A phenylalanine near the start of the target chain marks this binding site, among leucines and isoleucines from further along the sequence. The target is the tRNA-binding domain of the phenylalanine–tRNA ligase beta subunit from Buchnera aphidicola subsp. Baizongia pistaciae, and the binder is a nanobody. Every structure and binding effect described here is computed rather than measured.

Target sequence: SKNFERVIVGEVVERLYVNTMHNIVFLRVKLSEKKMIFSISSNDIEFSRGTKIAIATQDSKLFNNRLISMLRFKEKISEGMVCSFKDLGILNIKNKIVEICSEVPVGTDIS

Starting nanobody: EVQLVESGGGVVQPGGSLRLSCVASRIDISSDNMAWYRQTPGNQRDWLATILRSGITFYADSVKGRFTVSRDNAKNTVYLQMNSLRPEDTALYYCRDSTRGYWGQGTLVTVSS

The two are predicted to dock like this:
């Protein structure tokens, strides 16, 4: 069995805004030459334009068999979520977002 | 019975190198995400490195640039190359199959002058 499915490499294009009540960031993320999505991050950290990150899409399955919910923050519909170490099954480390090596192409399925 | 067996531990001086191996039996790890952890007495196991089924790797800050995780699926084996070893790297080193949740028994690394 797999830890996760349908987790793909995206590139941060811009930071749209921060929801301070829930300490989350809304991002525009490039998934291919012609596809961009609205995505959320569960950790409040600084995102540089061009940073490659792991994106769990609506149909993805994370480490503990959790389905991604687009309903987390209903005033904006998120098409994906930025993955953390915990989402990818990495234990016993401070939970941070996963940064992907710049050499890995945008759109790569890392599952 | 599934087993992960680590080997390659030993005593080495600071600045030295060791290569650890983790051989799996009774499972095929080629489709699994694999990881290395280490443990000192009285503490939980600390994550060091992960290699995904896809070959993509991640490292803890404490070992980045010094340790390299790799895999050889034909030999059902995962490796940890450890360079520039320091006394604080002294620990019991564990292989983990993160996909299935199995742990190896550990191999002891001692870095001492």
């Amino acid at each position: 069995s797999k830890n996760f499915e349908r987790v793909i490499v995206g590139e941060v294009v811009e930071r749209l805004y921060v929801n301070t009540m829930h300490n989350i960031v809304f991002l525009r993320v490039k998934l291919s030459e012609k596809k961009m999505i609205f995505s959320i991050s569960s950790n409040d950290i600084e995102f540089s334009r061009g940073t490659k990150i792991a994106i769990a899409t609506q149909d993805s399955k994370l480490f503990n068999n959790r389905l991604i919910s687009m309903l987390r923050f209903k005033e904006k519909i998120s098409e994906g979520m930025v993955c953390s170490f915990k989402d990818l099954g990495i234990l016993n480390i401070k939970n941070k977002i996963v940064e992907i090596c710049s050499e890995v192409p945008v759109g790569t399925d890392i599952s | 019975e599934v087993q992960l067996v680590e080997s390659g531990g030993g005593v080495v001086q600071p600045g030295g190198s060791l290569r650890l191996s983790c051989v799996a039996s009774r499972i095929d790890i080629s489709s699994d995400n694999m990881a290395w952890y280490r443990q000192t007495p009285g503490n939980q196991r600390d994550w060091l490195a992960t290699i995904l089924r896809s070959g993509i790797t991640f490292y803890a800050d404490s070992v980045k640039g010094r340790f390299t995780v790799s895999r050889d699926n034909a030999k059902n084996t995962v490796y940890l190359q450890m360079n520039s070893l320091r006394p604080e790297d002294t620990a019991l080193y564990y292989c983990r199959d993160s996909t299935r949740g199995y742990w190896g028994q550990g191999t002891l690394v001692t870095v001492s002058s």

Numbering runs sequentially along each chain and follows no antibody scheme. Initially, the binder's framework Trp47 rests on the target's Phe85, Ile90 and Ile93. From CDR2, Leu52 meets the target's Phe4 and Ile110, while Phe58 meets its Leu88, Val98 and Ile100. All edits are to the binder, and each candidate is compared with the baseline, the best design so far.

The first candidate tries Asn33→Lys in CDR1 and Arg53→Ile in CDR2, and predicted binding drops. The binder's Asn33 only grazes the target's Asn3 and Phe4, whereas lysine lies against Phe4. Position 53 stays at the fringe of the target's Ser111. The added packing brings no net benefit, and either edit could be responsible.

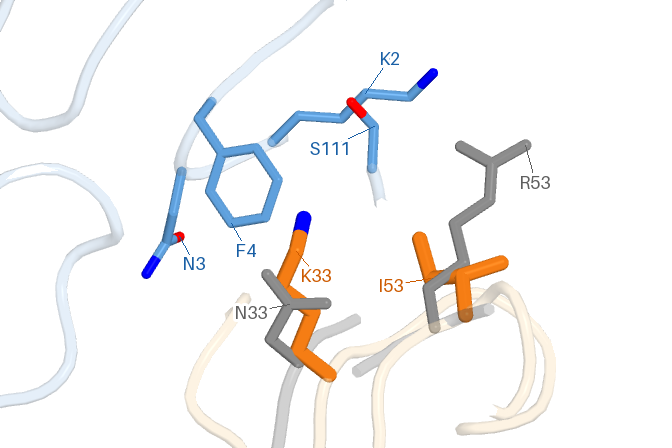
Asn33→Lys and Arg53→Ile near the target's Lys2, Asn3, Phe4 and Ser111, with old side chains gray, new ones orange and target residues blue. Throughout, dashed lines are the polar contacts of just the one model drawn; only those that persist from model to model count as bonds in the text.

With Asn33→Asp, modelled binding improves. Aspartate has asparagine's shape but carries a negative charge, and it merely brushes the target's Phe4. Elsewhere, the binder's Trp47 gains a backbone hydrogen bond with the target's Asn92 and Phe58 reaches the target's Ile90, while Tyr37 loses its hold on the target's Leu91. The benefit may therefore be indirect. Asp33 enters the baseline.

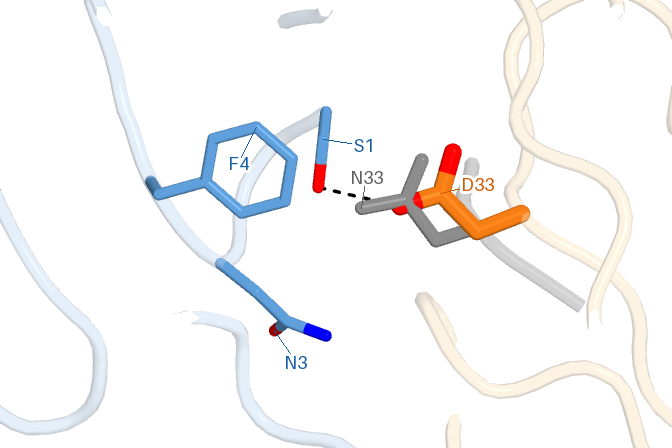
Asn33→Asp beside the target's Ser1, Asn3 and Phe4.

The CDR2 pair Thr50→Ser and Leu52→Phe looks like a step backward in predicted binding. Serine lacks threonine's methyl group and largely lets go of the target's Ile90. Phenylalanine keeps the target's Phe4 but exchanges Ile110 for Leu88 and Ile90. Either lost contact could outweigh the new ones.

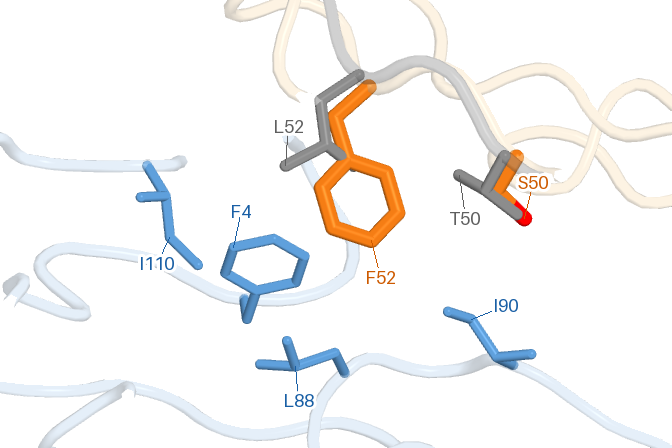
Thr50→Ser and Leu52→Phe with the target's Phe4, Leu88, Ile90 and Ile110.

The affinity of the Leu52→Gly, Phe58→Gly candidate probably sinks far below the baseline. No reliable binding pose emerges. Glycine has no side chain, so the pair strips away much of the nonpolar surface covering the target's Phe4, Leu88, Ile90, Val98, Ile100 and Ile110, and may also loosen CDR2.

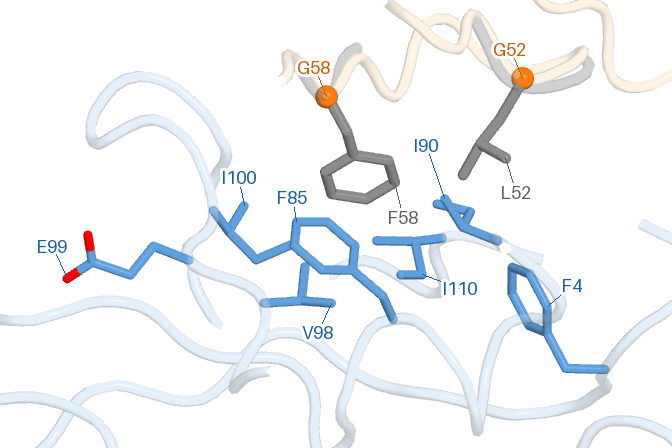
Leu52→Gly and Phe58→Gly laid onto the baseline pose, with target residues including Phe4, Val98, Ile100 and Ile110.

After Thr50→Ser and Leu52→Met, computed binding is sharply reduced. Serine again slackens the contact with the target's Ile90, and methionine retains the target's Phe4 but not Ile110. Since the earlier pair shares Ser50, methionine appears to be a poorer substitute than phenylalanine in that setting, perhaps because it finds no replacement contacts.

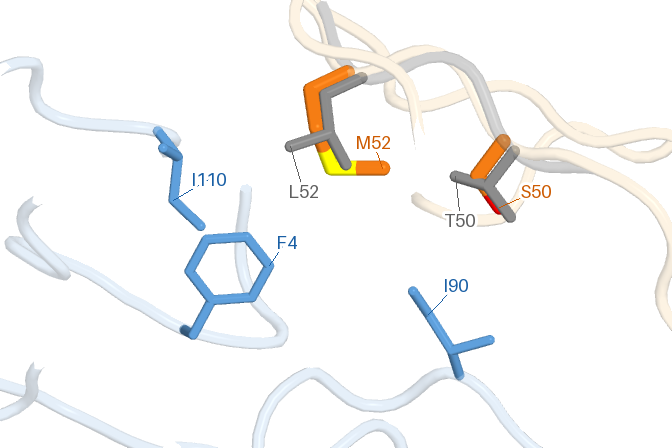
Thr50→Ser and Leu52→Met with the target's Phe4, Ile90 and Ile110.

The next candidate tries Ser54→Ala in CDR2, and predicted binding holds steady. In this baseline the serine only skims the target's Ile110, and alanine skims the neighboring Ser111. The hydroxyl seems to contribute little at this stage. Ser54 stays.

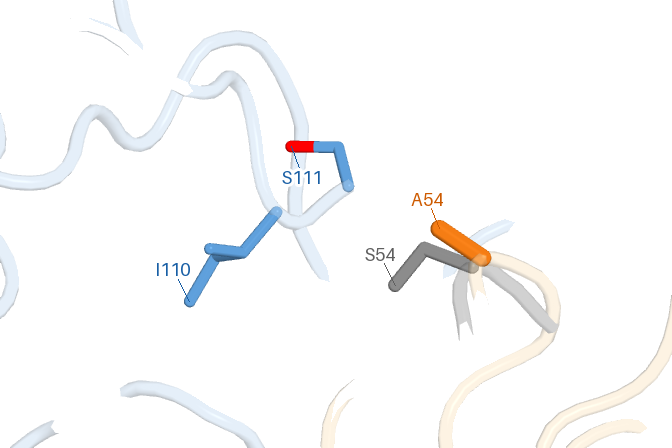
Ser54→Ala beside the target's Ile110 and Ser111.

With Arg53→Ser and Phe58→Leu, modelled binding improves. Serine replaces a long, positive side chain at the rim, lightly touching the target's Ser1 and Ser111. Leucine keeps only the target's Val98 among the ring's former partners, while the binder's Ser54 settles against the target's Ile110. Smaller side chains may let CDR2 seat more comfortably, although neither edit is tested alone. Both join the baseline.

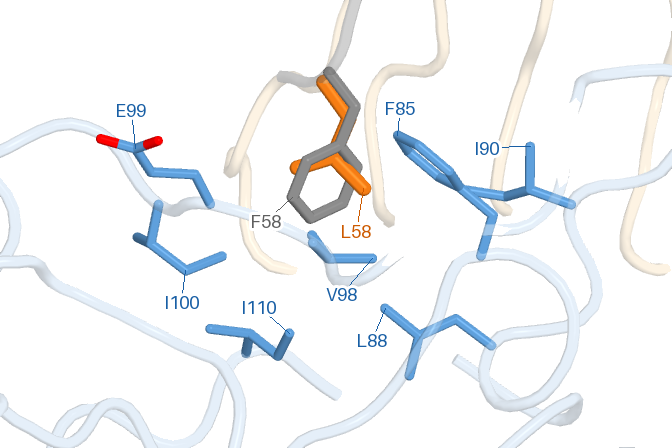
Phe58→Leu among target residues including Leu88, Ile90, Val98 and Ile100.

Thr50→Arg with Leu58→Trp looks like a long step backward in predicted binding. The model cannot place this binder with confidence. Thr50 sits just off the target's Ile90 and Leu58 against its Val98, so a long charged chain and a double ring plausibly overcrowd this nonpolar surface.

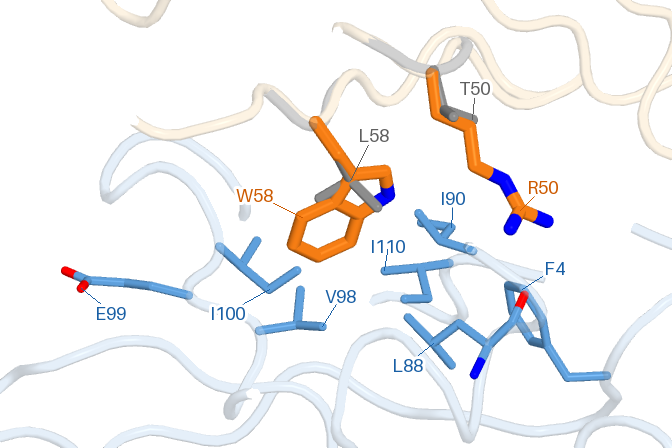
Thr50→Arg and Leu58→Trp laid onto the baseline pose, with target residues including Leu88, Ile90 and Val98.

The affinity of the Tyr59→Glu candidate, edited at the end of CDR2, probably falls far below the baseline. Tyrosine makes only glancing contact with the target's Phe85. Glutamate hydrogen-bonds to the target's Ser111, but the whole binder has adopted a different pose, so this bond is no simple addition to the old interface. The tyrosine may help support the original arrangement.

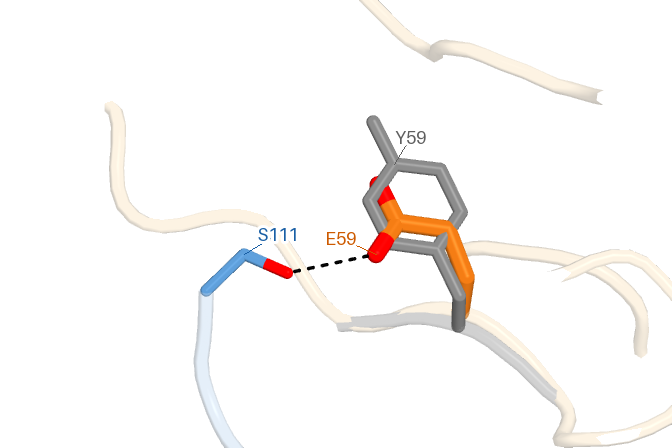
Tyr59→Glu near the target's Ser111, with the old binder laid onto the new pose.

After Ser53→Gln and Ile56→Tyr, both in CDR2, computed binding is reduced. Glutamine stays marginal at the target's Ser111. Tyrosine keeps the target's Ile110, trades Val104 for Ile100 and hydrogen-bonds to the backbone of Cys101. Although the binder's Ser54 and Tyr37 also gain contacts, its Leu52 leaves the target's Phe4, Trp47 loses its bond to the target's Asn92, and Asp61 loses a salt bridge to the target's Lys96. The local gains seem to cost too much elsewhere.

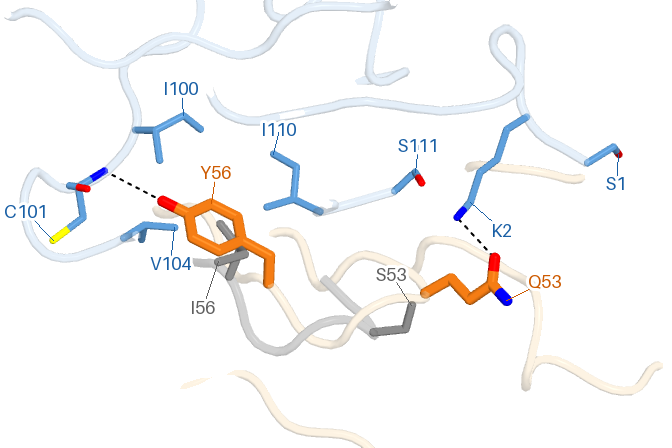
Ser53→Gln and Ile56→Tyr with target residues including Ile100, Cys101, Val104, Ile110 and Ser111.

Another candidate tries Ile56→Arg with Ser98→Ala in CDR3, and predicted binding drops steeply. No dependable pose is found. Arginine brings charge where isoleucine lay against the target's Val104 and Ile110. The binder's Ser98 bonds to the target's Asn3 through its backbone, which alanine retains, so arginine is the likelier, though unproven, cause.

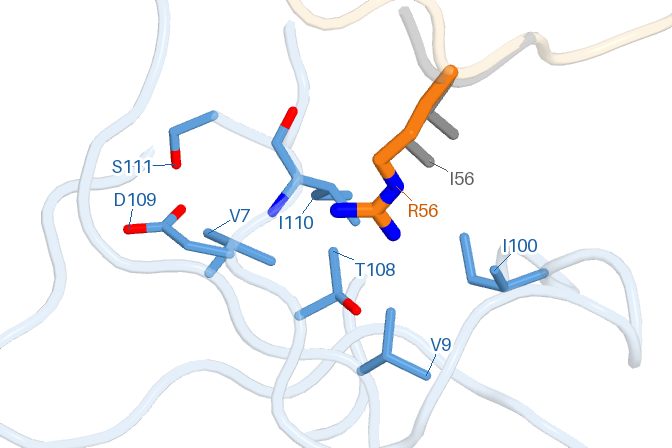
Ile56→Arg laid onto the baseline pose, with target residues including Ile100, Asp109 and Ile110.

With Ile29→Val in CDR1 and Thr99→Asn in CDR3, modelled binding improves. Neither residue at position 29 makes lasting contact. Threonine only brushes the target's Lys2 and Asn3, whereas asparagine hydrogen-bonds to the backbone of its Ser1. The binder's Ser53 also gains a hydrogen bond to the target's Lys2. These polar links may explain the gain, though an internal effect of valine remains possible. Both edits are carried forward.

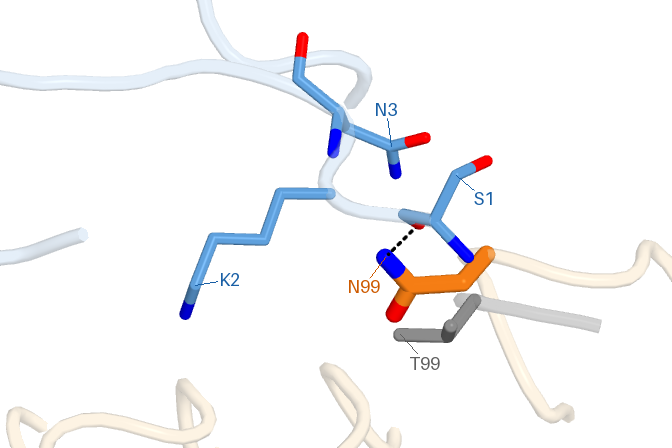
Thr99→Asn beside the target's Ser1, Lys2 and Asn3.

Leu52→Trp with Ser54→Gly looks like a major setback in predicted binding. Tryptophan adds the target's Leu88 and Ile100 to leucine's contacts. Glycine gives up the packing and backbone hydrogen bond that serine now makes with the target's Ile110. Despite some new contacts elsewhere, the binder's bonds from Trp47 to the target's Asn92 and from Ser53 to its Lys2 also disappear, suggesting a disturbed fit.

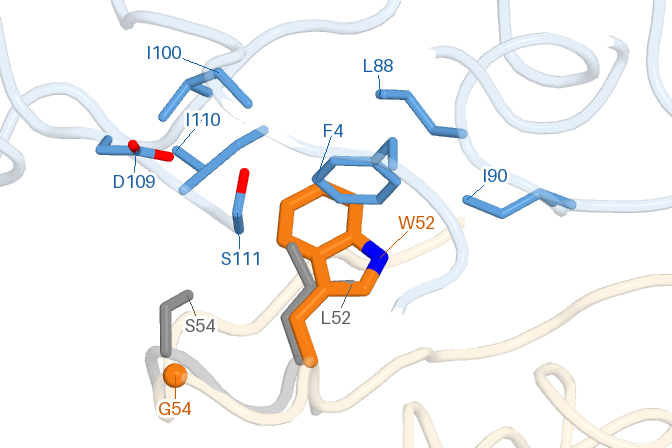
Leu52→Trp and Ser54→Gly with target residues including Phe4, Leu88, Ile100 and Ile110.

The affinity of the Ser54→Gly, Asn99→Thr candidate probably slips below the baseline. Glycine loses touch with the target's Ile110, and threonine packs against the target's Lys2 instead of bonding to its Ser1. Each edit removes a hydrogen bond to the target backbone, and their costs cannot be separated.

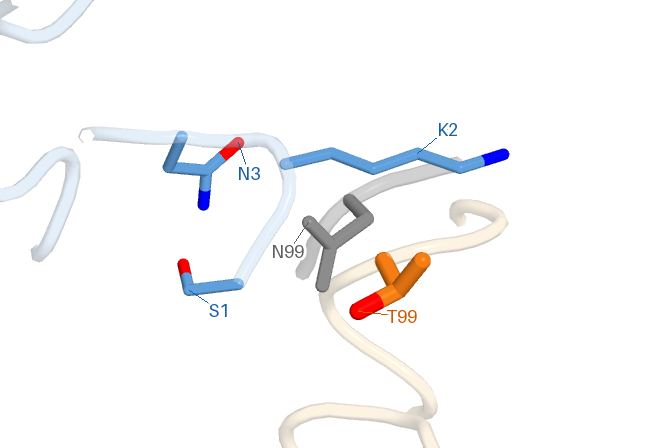
Asn99→Thr beside the target's Ser1, Lys2 and Asn3.

After Leu52→Trp alone, computed binding is sharply reduced, so this edit does harm even with Ser54 intact. The ring again spans the target's Phe4, Leu88, Ile100 and Ile110. The binder's Asp33, Tyr37 and Leu58 pick up contacts, but Tyr37, Gln44 and Trp47 all lose theirs with the target's Asn92. The bulky ring may tilt the framework away from that loop.

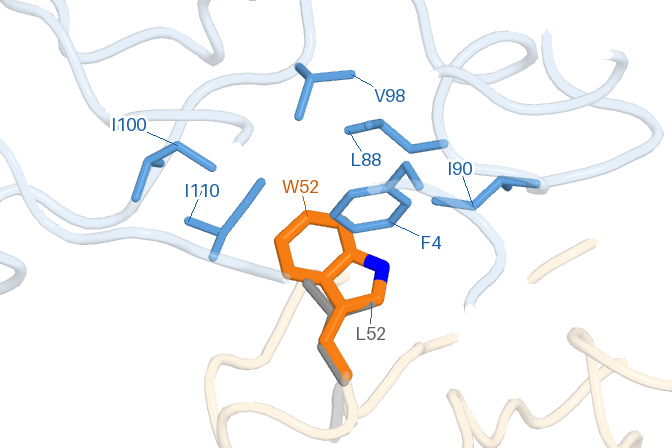
Leu52→Trp among target residues including Phe4, Leu88, Ile100 and Ile110.

A candidate tries Leu52→Asn with Ser54→Trp, and predicted binding drops steeply. Its placement on the target is uncertain. Asparagine puts a polar amide where leucine covered the target's Phe4 and Ile110, while tryptophan adds bulk where serine lay close to Ile110. Either mismatch could unsettle the interface.

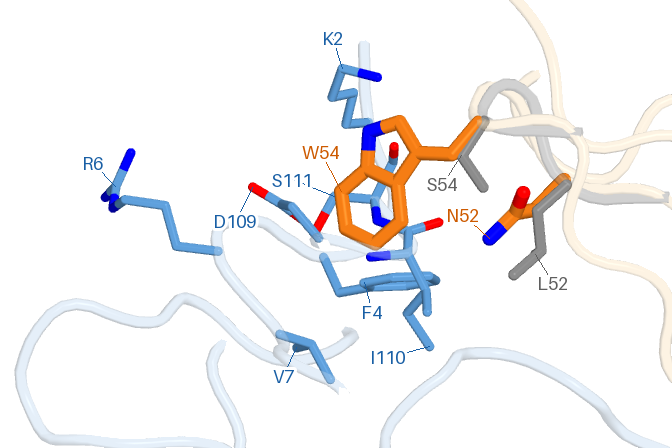
Leu52→Asn and Ser54→Trp laid onto the baseline pose, with target residues including Phe4, Ile110 and Ser111.

The best design carries Ile29→Val, Asn33→Asp, Arg53→Ser, Phe58→Leu and Thr99→Asn. It has a confidently modelled interface and is predicted to bind far better than the starting nanobody.

Final sequence: EVQLVESGGGVVQPGGSLRLSCVASRIDVSSDDMAWYRQTPGNQRDWLATILSSGITLYADSVKGRFTVSRDNAKNTVYLQMNSLRPEDTALYYCRDSNRGYWGQGTLVTVSS

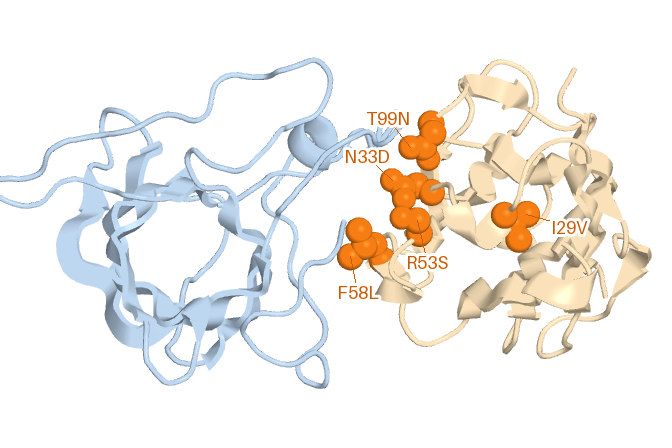
The final complex, with the target pale blue, the binder pale orange and side chains that differ from the start as orange spheres.

The predictions favor a binder that covers this target's nonpolar surface with medium-sized aliphatic side chains: Leu52 on the target's Phe4 and Ile110, Ile56 on its Val104 and Ile110, and Leu58 on its Val98. The framework supplies a second anchor. Trp47 covers the target's Phe85, Ile90 and Ile93, while Tyr37, Gln44, Arg45 and Trp47 hold its Leu91–Asn92 loop and Asp61 pairs with its Lys96.

Around the rim, the predictions favor compact polar residues: Asp33, Ser53 toward the target's Lys2, Ser54 toward its Ile110 backbone, and Ser98 and Asn99 along its N terminus. They also favor keeping the binder's Thr50 and Tyr59. Tryptophan at position 52 and glutamate at 59 are the clearest things to avoid. Other replacements of Leu52, and arginine at 50 or 56, also fare poorly, though only in paired edits. In these models, extra contact at one position is seldom worth weakening the framework's hold on the target's Asn92.